Side-chain mutations in a minibinder designed against Tim21

The target was mitochondrial import inner membrane translocase subunit Tim21 from Pentapetalae, possibly a single domain of it: MQSHKTVKGVVNVIDRIQKDLVVRVRIGSPITGYGQESRNRAARQRIPNRIFTDEDGVEHVQINFYIRGPHGAGKVSAEMFRDKVDKQWKYTYLIVEVMQPSRSQLILESYMPAPVAT

The starting design was a minibinder of 74 residues: QKERRALRKLIREFRRLLRQIPDKGMRRMFKRFKRRLRKSRSYREVRRMLKIMIRFLRRYLRMEREERRRRRRQ

This is the structural model for those sequences.
Amino acid sequence: MQSHKTVKGVVNVIDRIQKDLVVRVRIGSPITGYGQESRNRAARQRIPNRIFTDEDGVEHVQINFYIRGPHGAGKVSAEMFRDKVDKQWKYTYLIVEVMQPSRSQLILESYMPAPVAT
Amino acid sequence: QKERRALRKLIREFRRLLRQIPDKGMRRMFKRFKRRLRKSRSYREVRRMLKIMIRFLRRYLRMEREERRRRRRQ
Repeated sequence: MQSHKTVKGVVNVIDRIQKDLVVRVRIGSPITGYGQESRNRAARQRIPNRIFTDEDGVEHVQINFYIRGPHGAGKVSAEMFRDKVDKQWKYTYLIVEVMQPSRSQLILESYMPAPVAT
Repeated sequence: QKERRALRKLIREFRRLLRQIPDKGMRRMFKRFKRRLRKSRSYREVRRMLKIMIRFLRRYLRMEREERRRRRRQ
């Protein structure tokens, strides 16, 4: 049985990607997400994922899948964690690698630690 | 002590993996990330981020190796 968190996470990621102006230029809209090549529709839509809690008790969701649209295709790599302070899901990274028509990487989200004041 | 030793091991692994990345854009992104980590004083935060990046780099390099194998067979 596919996890509710995983399905909801993939939908949220696709929604975020579809709003990105560079992604819309390079890949287009609407964007279809899929997890693997297969003749079976259910198998194509199964998204590789990993859900885990780290040693600090922080929840993580790691998702990797393919996308395609009218202008191109690509790969998506995302990892999100749930901030313990505000209980909100935040991206550690969201990277779209545009594979067609030409290869390039788009970094849509990147979480960085705040600089330490000295 | 233990925390410093643990971080040094993670930084070594991160550097080892980063050197294997051929894409200049990806290397630049991770160089910026590394600079930000040096400025953090939170052991837990730095450890978490290093582990995430190491996991990502290992996956990325595995996928690149698989892609090269597929192209050679064609």

The site comprised target strands bearing F52, E79, T92, Y93, I95 and I107, an acidic target patch at D54, E55 and D56, and a target loop running from Y111. The binder's third helix lay against the strands and the acidic patch, while its second helix reached target Q105, I107 and the loop. Below, residues belong to the binder unless assigned to the target.

All structures and outcomes described here were predicted by a model, and none was measured experimentally. Each step mutated the parent, meaning the best design up to that point.

The first step combined I52->V and F56->L in the third helix. I52 had rested against target H60, E79, T92 and Y93, and F56 against target Y93 and I95. Predicted binding was reduced, and the parent was kept. The model could not place the variant reliably. Smaller side chains may have covered the strands less well, but neither mutation was tested alone.

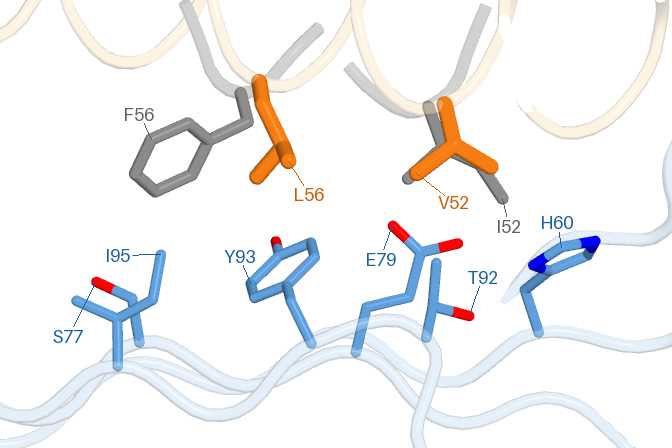
I52->V and F56->L near target H60, E79, Y93 and I95, with old side chains gray, new ones orange and target residues blue. Dashes in these pictures mark polar contacts in a single prediction; the discussion ignores those that don't recur across predictions.

The second step, M29->H, replaced a second-helix methionine that touched target I107. The variant scored far above the starting design and became the parent. In a shifted pose, H29 lay against target S110 and M112 and hydrogen-bonded to the backbone of target Y111. R32, F33 and R41 gained contacts with the target loop, while M26, E45 and I52 each lost a contact. A ring able both to pack and to hydrogen-bond probably helped seat the helix on that loop.

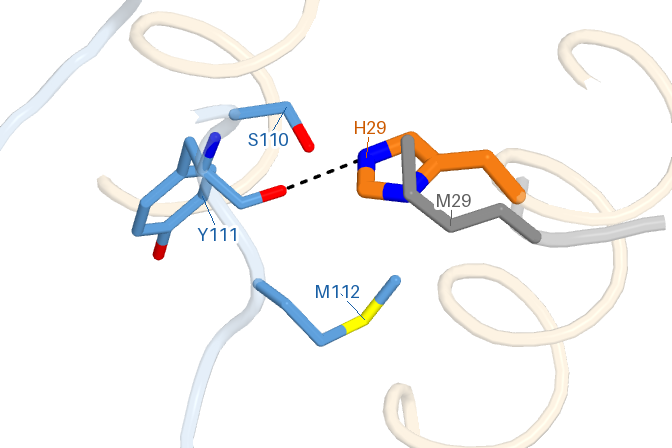
M29->H with target S110, Y111 and M112, the old binder superimposed on the new pose.

Next came R32->N with I52->W. R32 had contacted target M112, and I52 now sat against target F81, T92 and Y111. By the model, this variant was far less likely to bind, and it yielded no dependable pose. Tryptophan may have been too bulky, or asparagine too short to reach the loop.

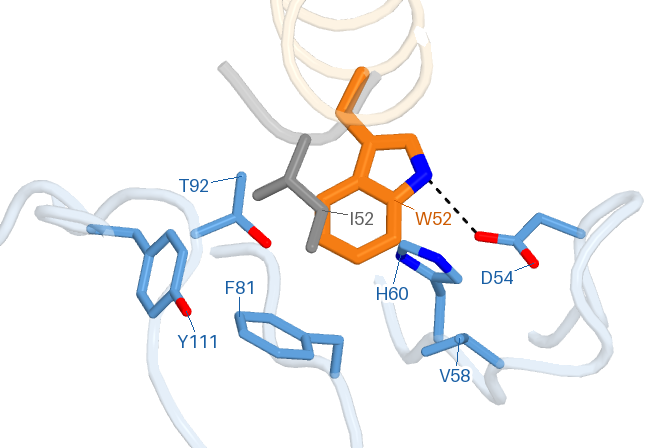
I52->W among target H60, F81, T92 and Y111.

The fourth step paired M63->L and E64->Q, farther along the third helix. M63 had packed against target I95 and Q105, the latter only grazed by E64. Predicted binding improved, and both mutations were carried forward alongside H29. L63 met target I95 and E97, Q64 hydrogen-bonded to target Q105, and R59 moved its hydrogen bond from target S77 to target Y93. Either the leucine's fit or the neutral amide's new bond could have supplied the gain.

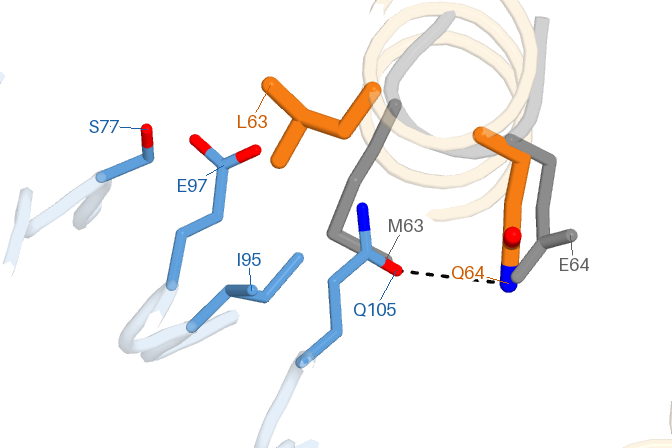
M63->L and E64->Q beside target S77, I95, E97 and Q105.

R55->Y replaced an arginine that lay on target F52 and formed a salt bridge with target E79, though close to the like charge of target R50. The variant scored far below the parent. Y55 made no lasting target contact, and R48 and L63 lost some packing. The salt bridge seemed to be worth more than any relief from repulsion.

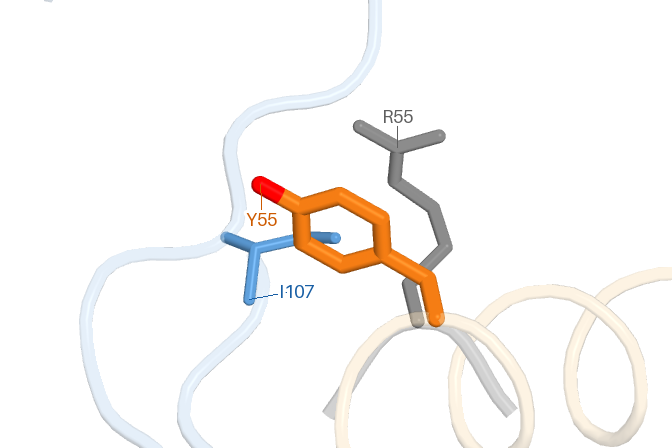
R55->Y with target I107, the old binder overlaid on the new pose.

In the sixth step, R59->M altered a residue that both leaned on target Y93 and hydrogen-bonded to it. Predicted binding was essentially unchanged, so the parent stood. Methionine kept the packing without the bond, suggesting that the bond contributed little.

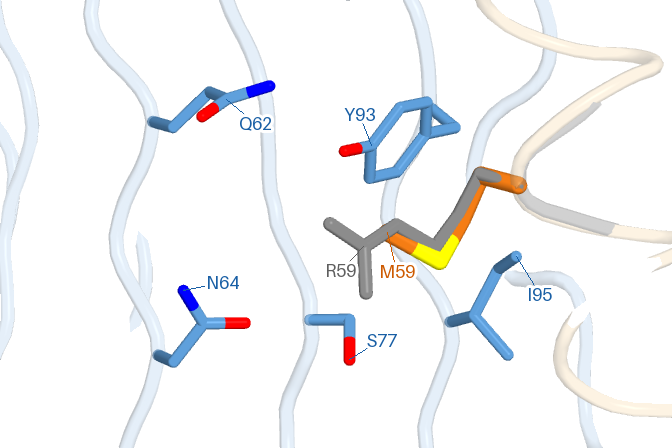
R59->M near target N64, S77 and Y93.

M49->W, at a residue touching target P113, was then combined with R55->Y, at the arginine paired with target E79. Predicted binding was greatly reduced, and the binder's placement was uncertain. Since R55->Y had been very costly alone, the tryptophan's effect could not be judged.

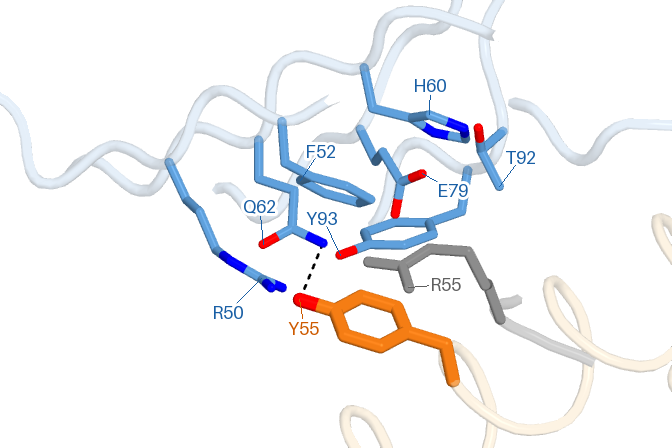
R55->Y among target R50, F52, E79 and Y93.

The eighth step, Y60->A, concerned a third-helix tyrosine resting on target I107. The model rated the variant less likely to bind. Alanine only brushed target I95 and Q105. F56 picked up the contact with target I107, but apparently could not make up for the missing ring.

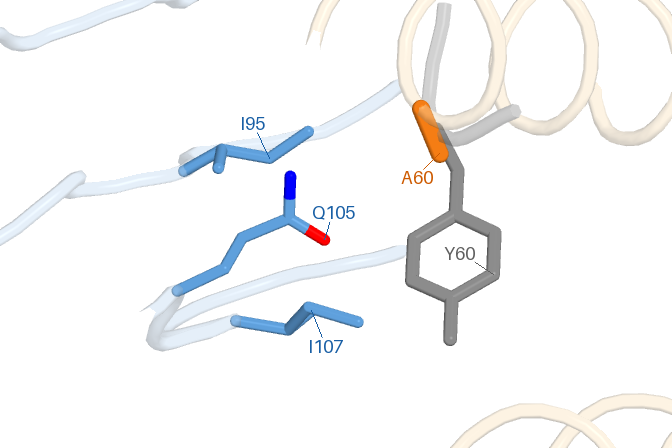
Y60->A with target I95, Q105 and I107.

R71->Q changed a residue near the binder's C terminus that had no persistent target contact in the parent. The two designs scored about level. Glutamine found no partner either, as might be expected outside the interface.

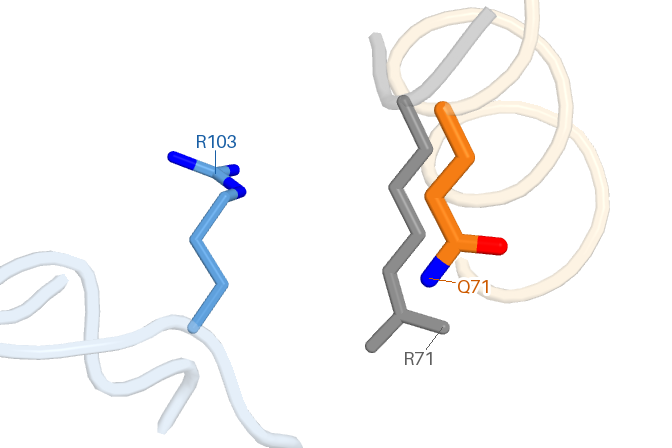
R71->Q and target R103.

With R55->H, the tenth step returned to the arginine lying against target F52 and E79. The result was far less likely to bind, by the model. Histidine made only glancing contact with target F52, H60, E79 and T92, and R59 traded its bond to target Y93 for bonds to target N64 and S77. Shorter and mostly neutral, histidine presumably could not replace the salt bridge.

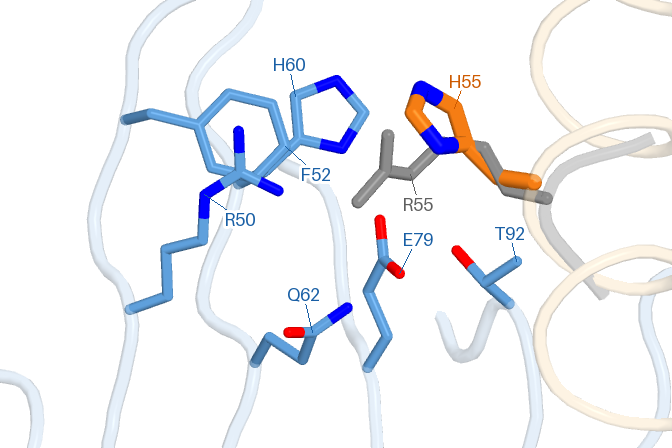
R55->H among target F52, H60, E79 and T92.

H29->S and R41->W were introduced together. H29 had engaged target S110, Y111 and M112, while R41, in a binder loop, had bonded to the backbone of target A114 and touched target V116. This pair scored below the parent. S29 scarcely reached target M112, W41 settled on target P113, and R32 and R36 lost their packing on target M112. The hold on the target loop probably loosened, though each mutation's share was unknown.

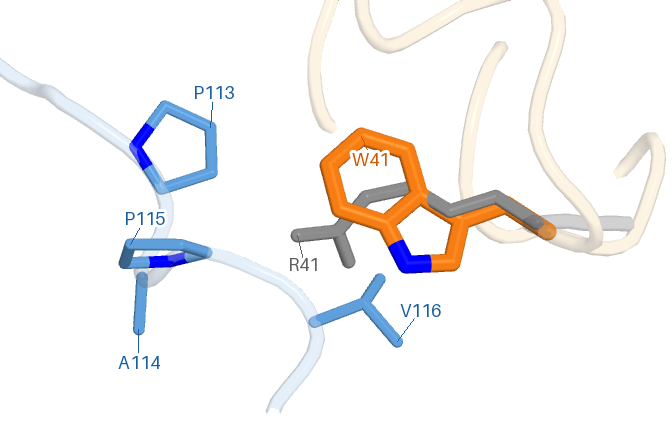
R41->W beside target P113, A114, P115 and V116.

In the twelfth step, R71->L put a hydrophobic residue where arginine had lacked a steady target partner. Predicted binding stayed much the same. Leucine likewise formed no stable contact, again implying that this position mattered little.

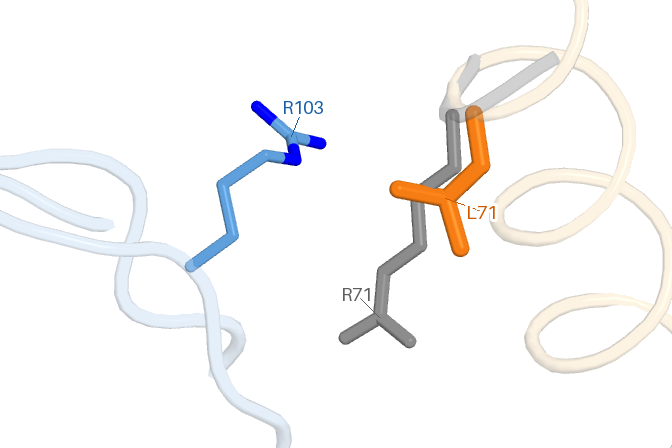
R71->L and target R103.

L63->N exchanged the leucine on target I95 and E97 for a polar residue of similar size. Predicted binding was reduced. N63 hydrogen-bonded to target S77, but the bonds from R59 to target Y93 and from Q64 to target Q105 disappeared. Although F56 gained packing, the result suggested that a nonpolar side chain better suited the surface around target I95.

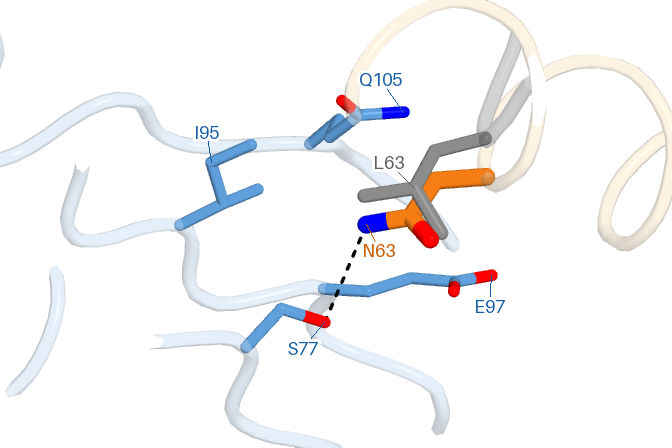
L63->N near target S77, I95, E97 and Q105.

The fourteenth step joined R55->V to F56->M. R55 had contacted target F52 and E79, and F56 target Y93 and S110. The double mutant scored far below the parent. V55 reached only target T92, whereas M56 retained both of the phenylalanine's partners. The other substitutions at position 55 made the lost salt bridge the likelier cause, although F56->M was not isolated.

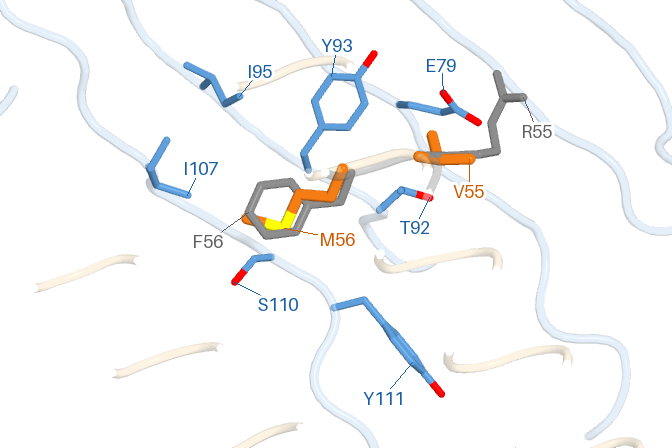
R55->V and F56->M with target E79, T92, Y93 and S110.

R59->Q revisited the arginine packed against and bonded to target Y93. By the model, the variant was about as likely to bind as the parent. Glutamine stayed on that ring and bonded to target S77 instead, while E66 came near the like charge of target E97. As with methionine, a positive charge appeared unnecessary here.

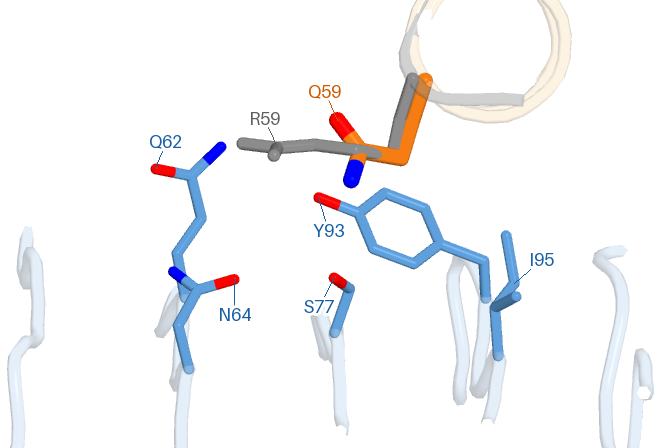
R59->Q near target N64, S77 and Y93.

At the acidic patch, R47->K replaced an arginine that formed salt bridges with target E55 and D56. Predicted binding was effectively unchanged. Lysine merely skimmed target D56, so those bridges seemed dispensable, perhaps because R48 and K51 also faced the patch.

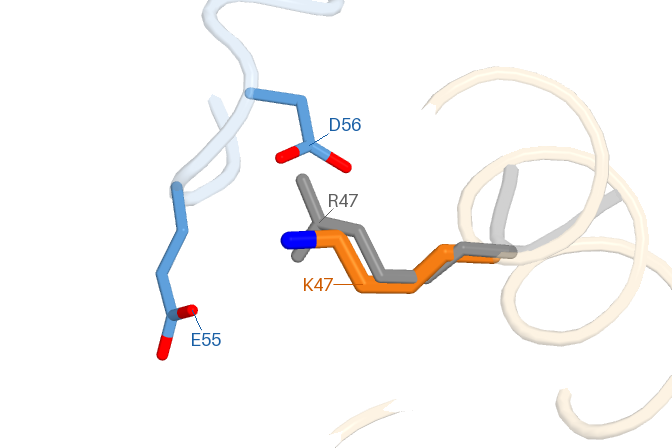
R47->K beside target E55 and D56.

R48->K made the same exchange at the neighbouring arginine, which paired with target D54 and D56. It scored on a par with the parent. Lysine touched target D56 without either bridge, and R41 lost its bond to the backbone of target A114. Positive charge near the patch may have sufficed without exact pairing.

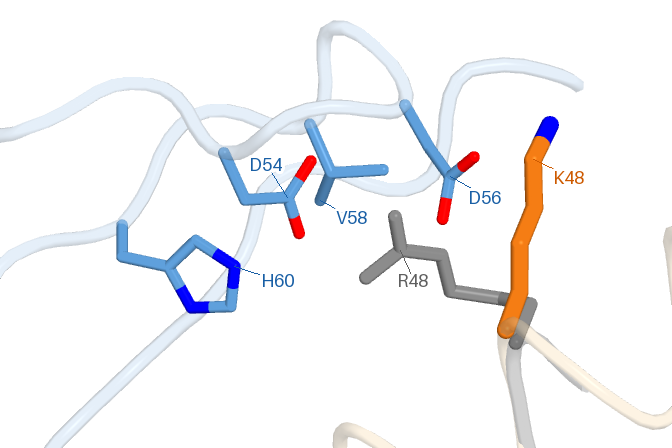
R48->K with target D54, D56, V58 and H60.

The eighteenth step, I52->S, placed a small polar residue where isoleucine had met target F81, T92 and Y111. Predicted binding was sharply reduced. Serine bonded to target E79 and still touched target T92, but the pose shifted, and H29 lost its packing on target S110 and its bond to target Y111. Isoleucine probably served as a hydrophobic anchor that kept both helices in register.

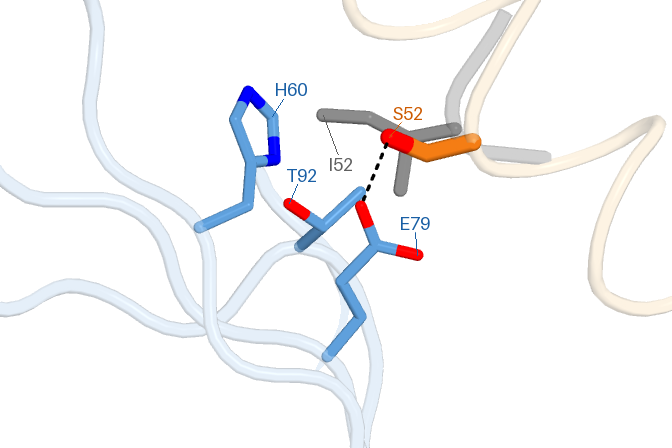
I52->S with target H60, E79 and T92, the old binder superimposed on the new pose.

F56->Y added a hydroxyl to the ring lying on target Y93 and S110. Predicted binding showed no clear change. Tyrosine kept both contacts, so the hydroxyl was apparently accommodated without benefit.

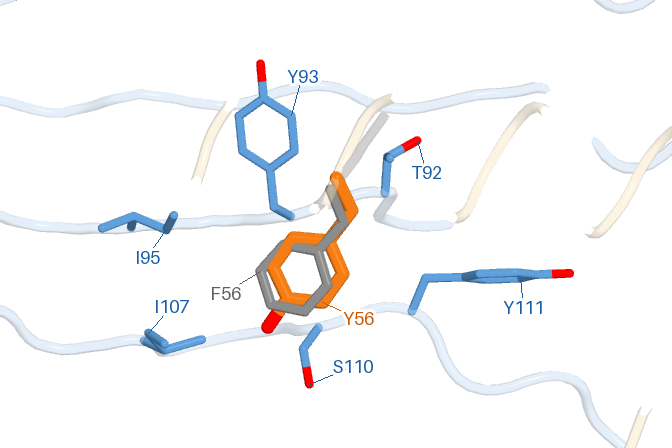
F56->Y among target Y93, I95, I107 and S110.

The best design overall came from the fourth step. It carried M29->H, M63->L and E64->Q, scored far above the start and had a confidently predicted interface.

Its sequence was: QKERRALRKLIREFRRLLRQIPDKGMRRHFKRFKRRLRKSRSYREVRRMLKIMIRFLRRYLRLQREERRRRRRQ

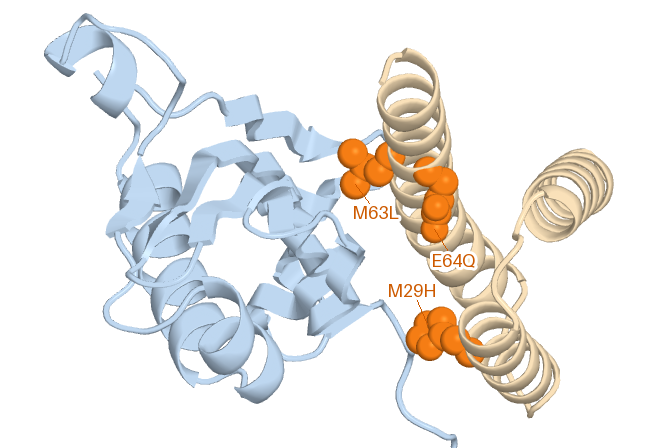
The final complex, with the target pale blue, the binder pale orange and side chains that differ from the start as orange spheres.

Taken together, the predictions favored a binder that held both the strands and the loop of Tim21. On the strands, they called for isoleucine at position 52 against target F81, T92 and Y111, and arginine at 55 to pair with target E79. At the loop, they favored histidine at 29, which combined packing with a backbone hydrogen bond. Support appeared to come from tyrosine at 60 on target I107, and from leucine at 63 on target I95, accompanied by glutamine at 64. Phenylalanine and tyrosine served equally at 56, lysine could replace arginine at either 47 or 48, and positions 59 and 71 tolerated the substitutions tried. The predictions argued against replacing R55, trimming Y60 to alanine, or trading hydrophobic packing at 52 or 63 for a hydrogen bond. Valine and tryptophan at 52 also looked unfavorable, though each was tested only alongside another mutation.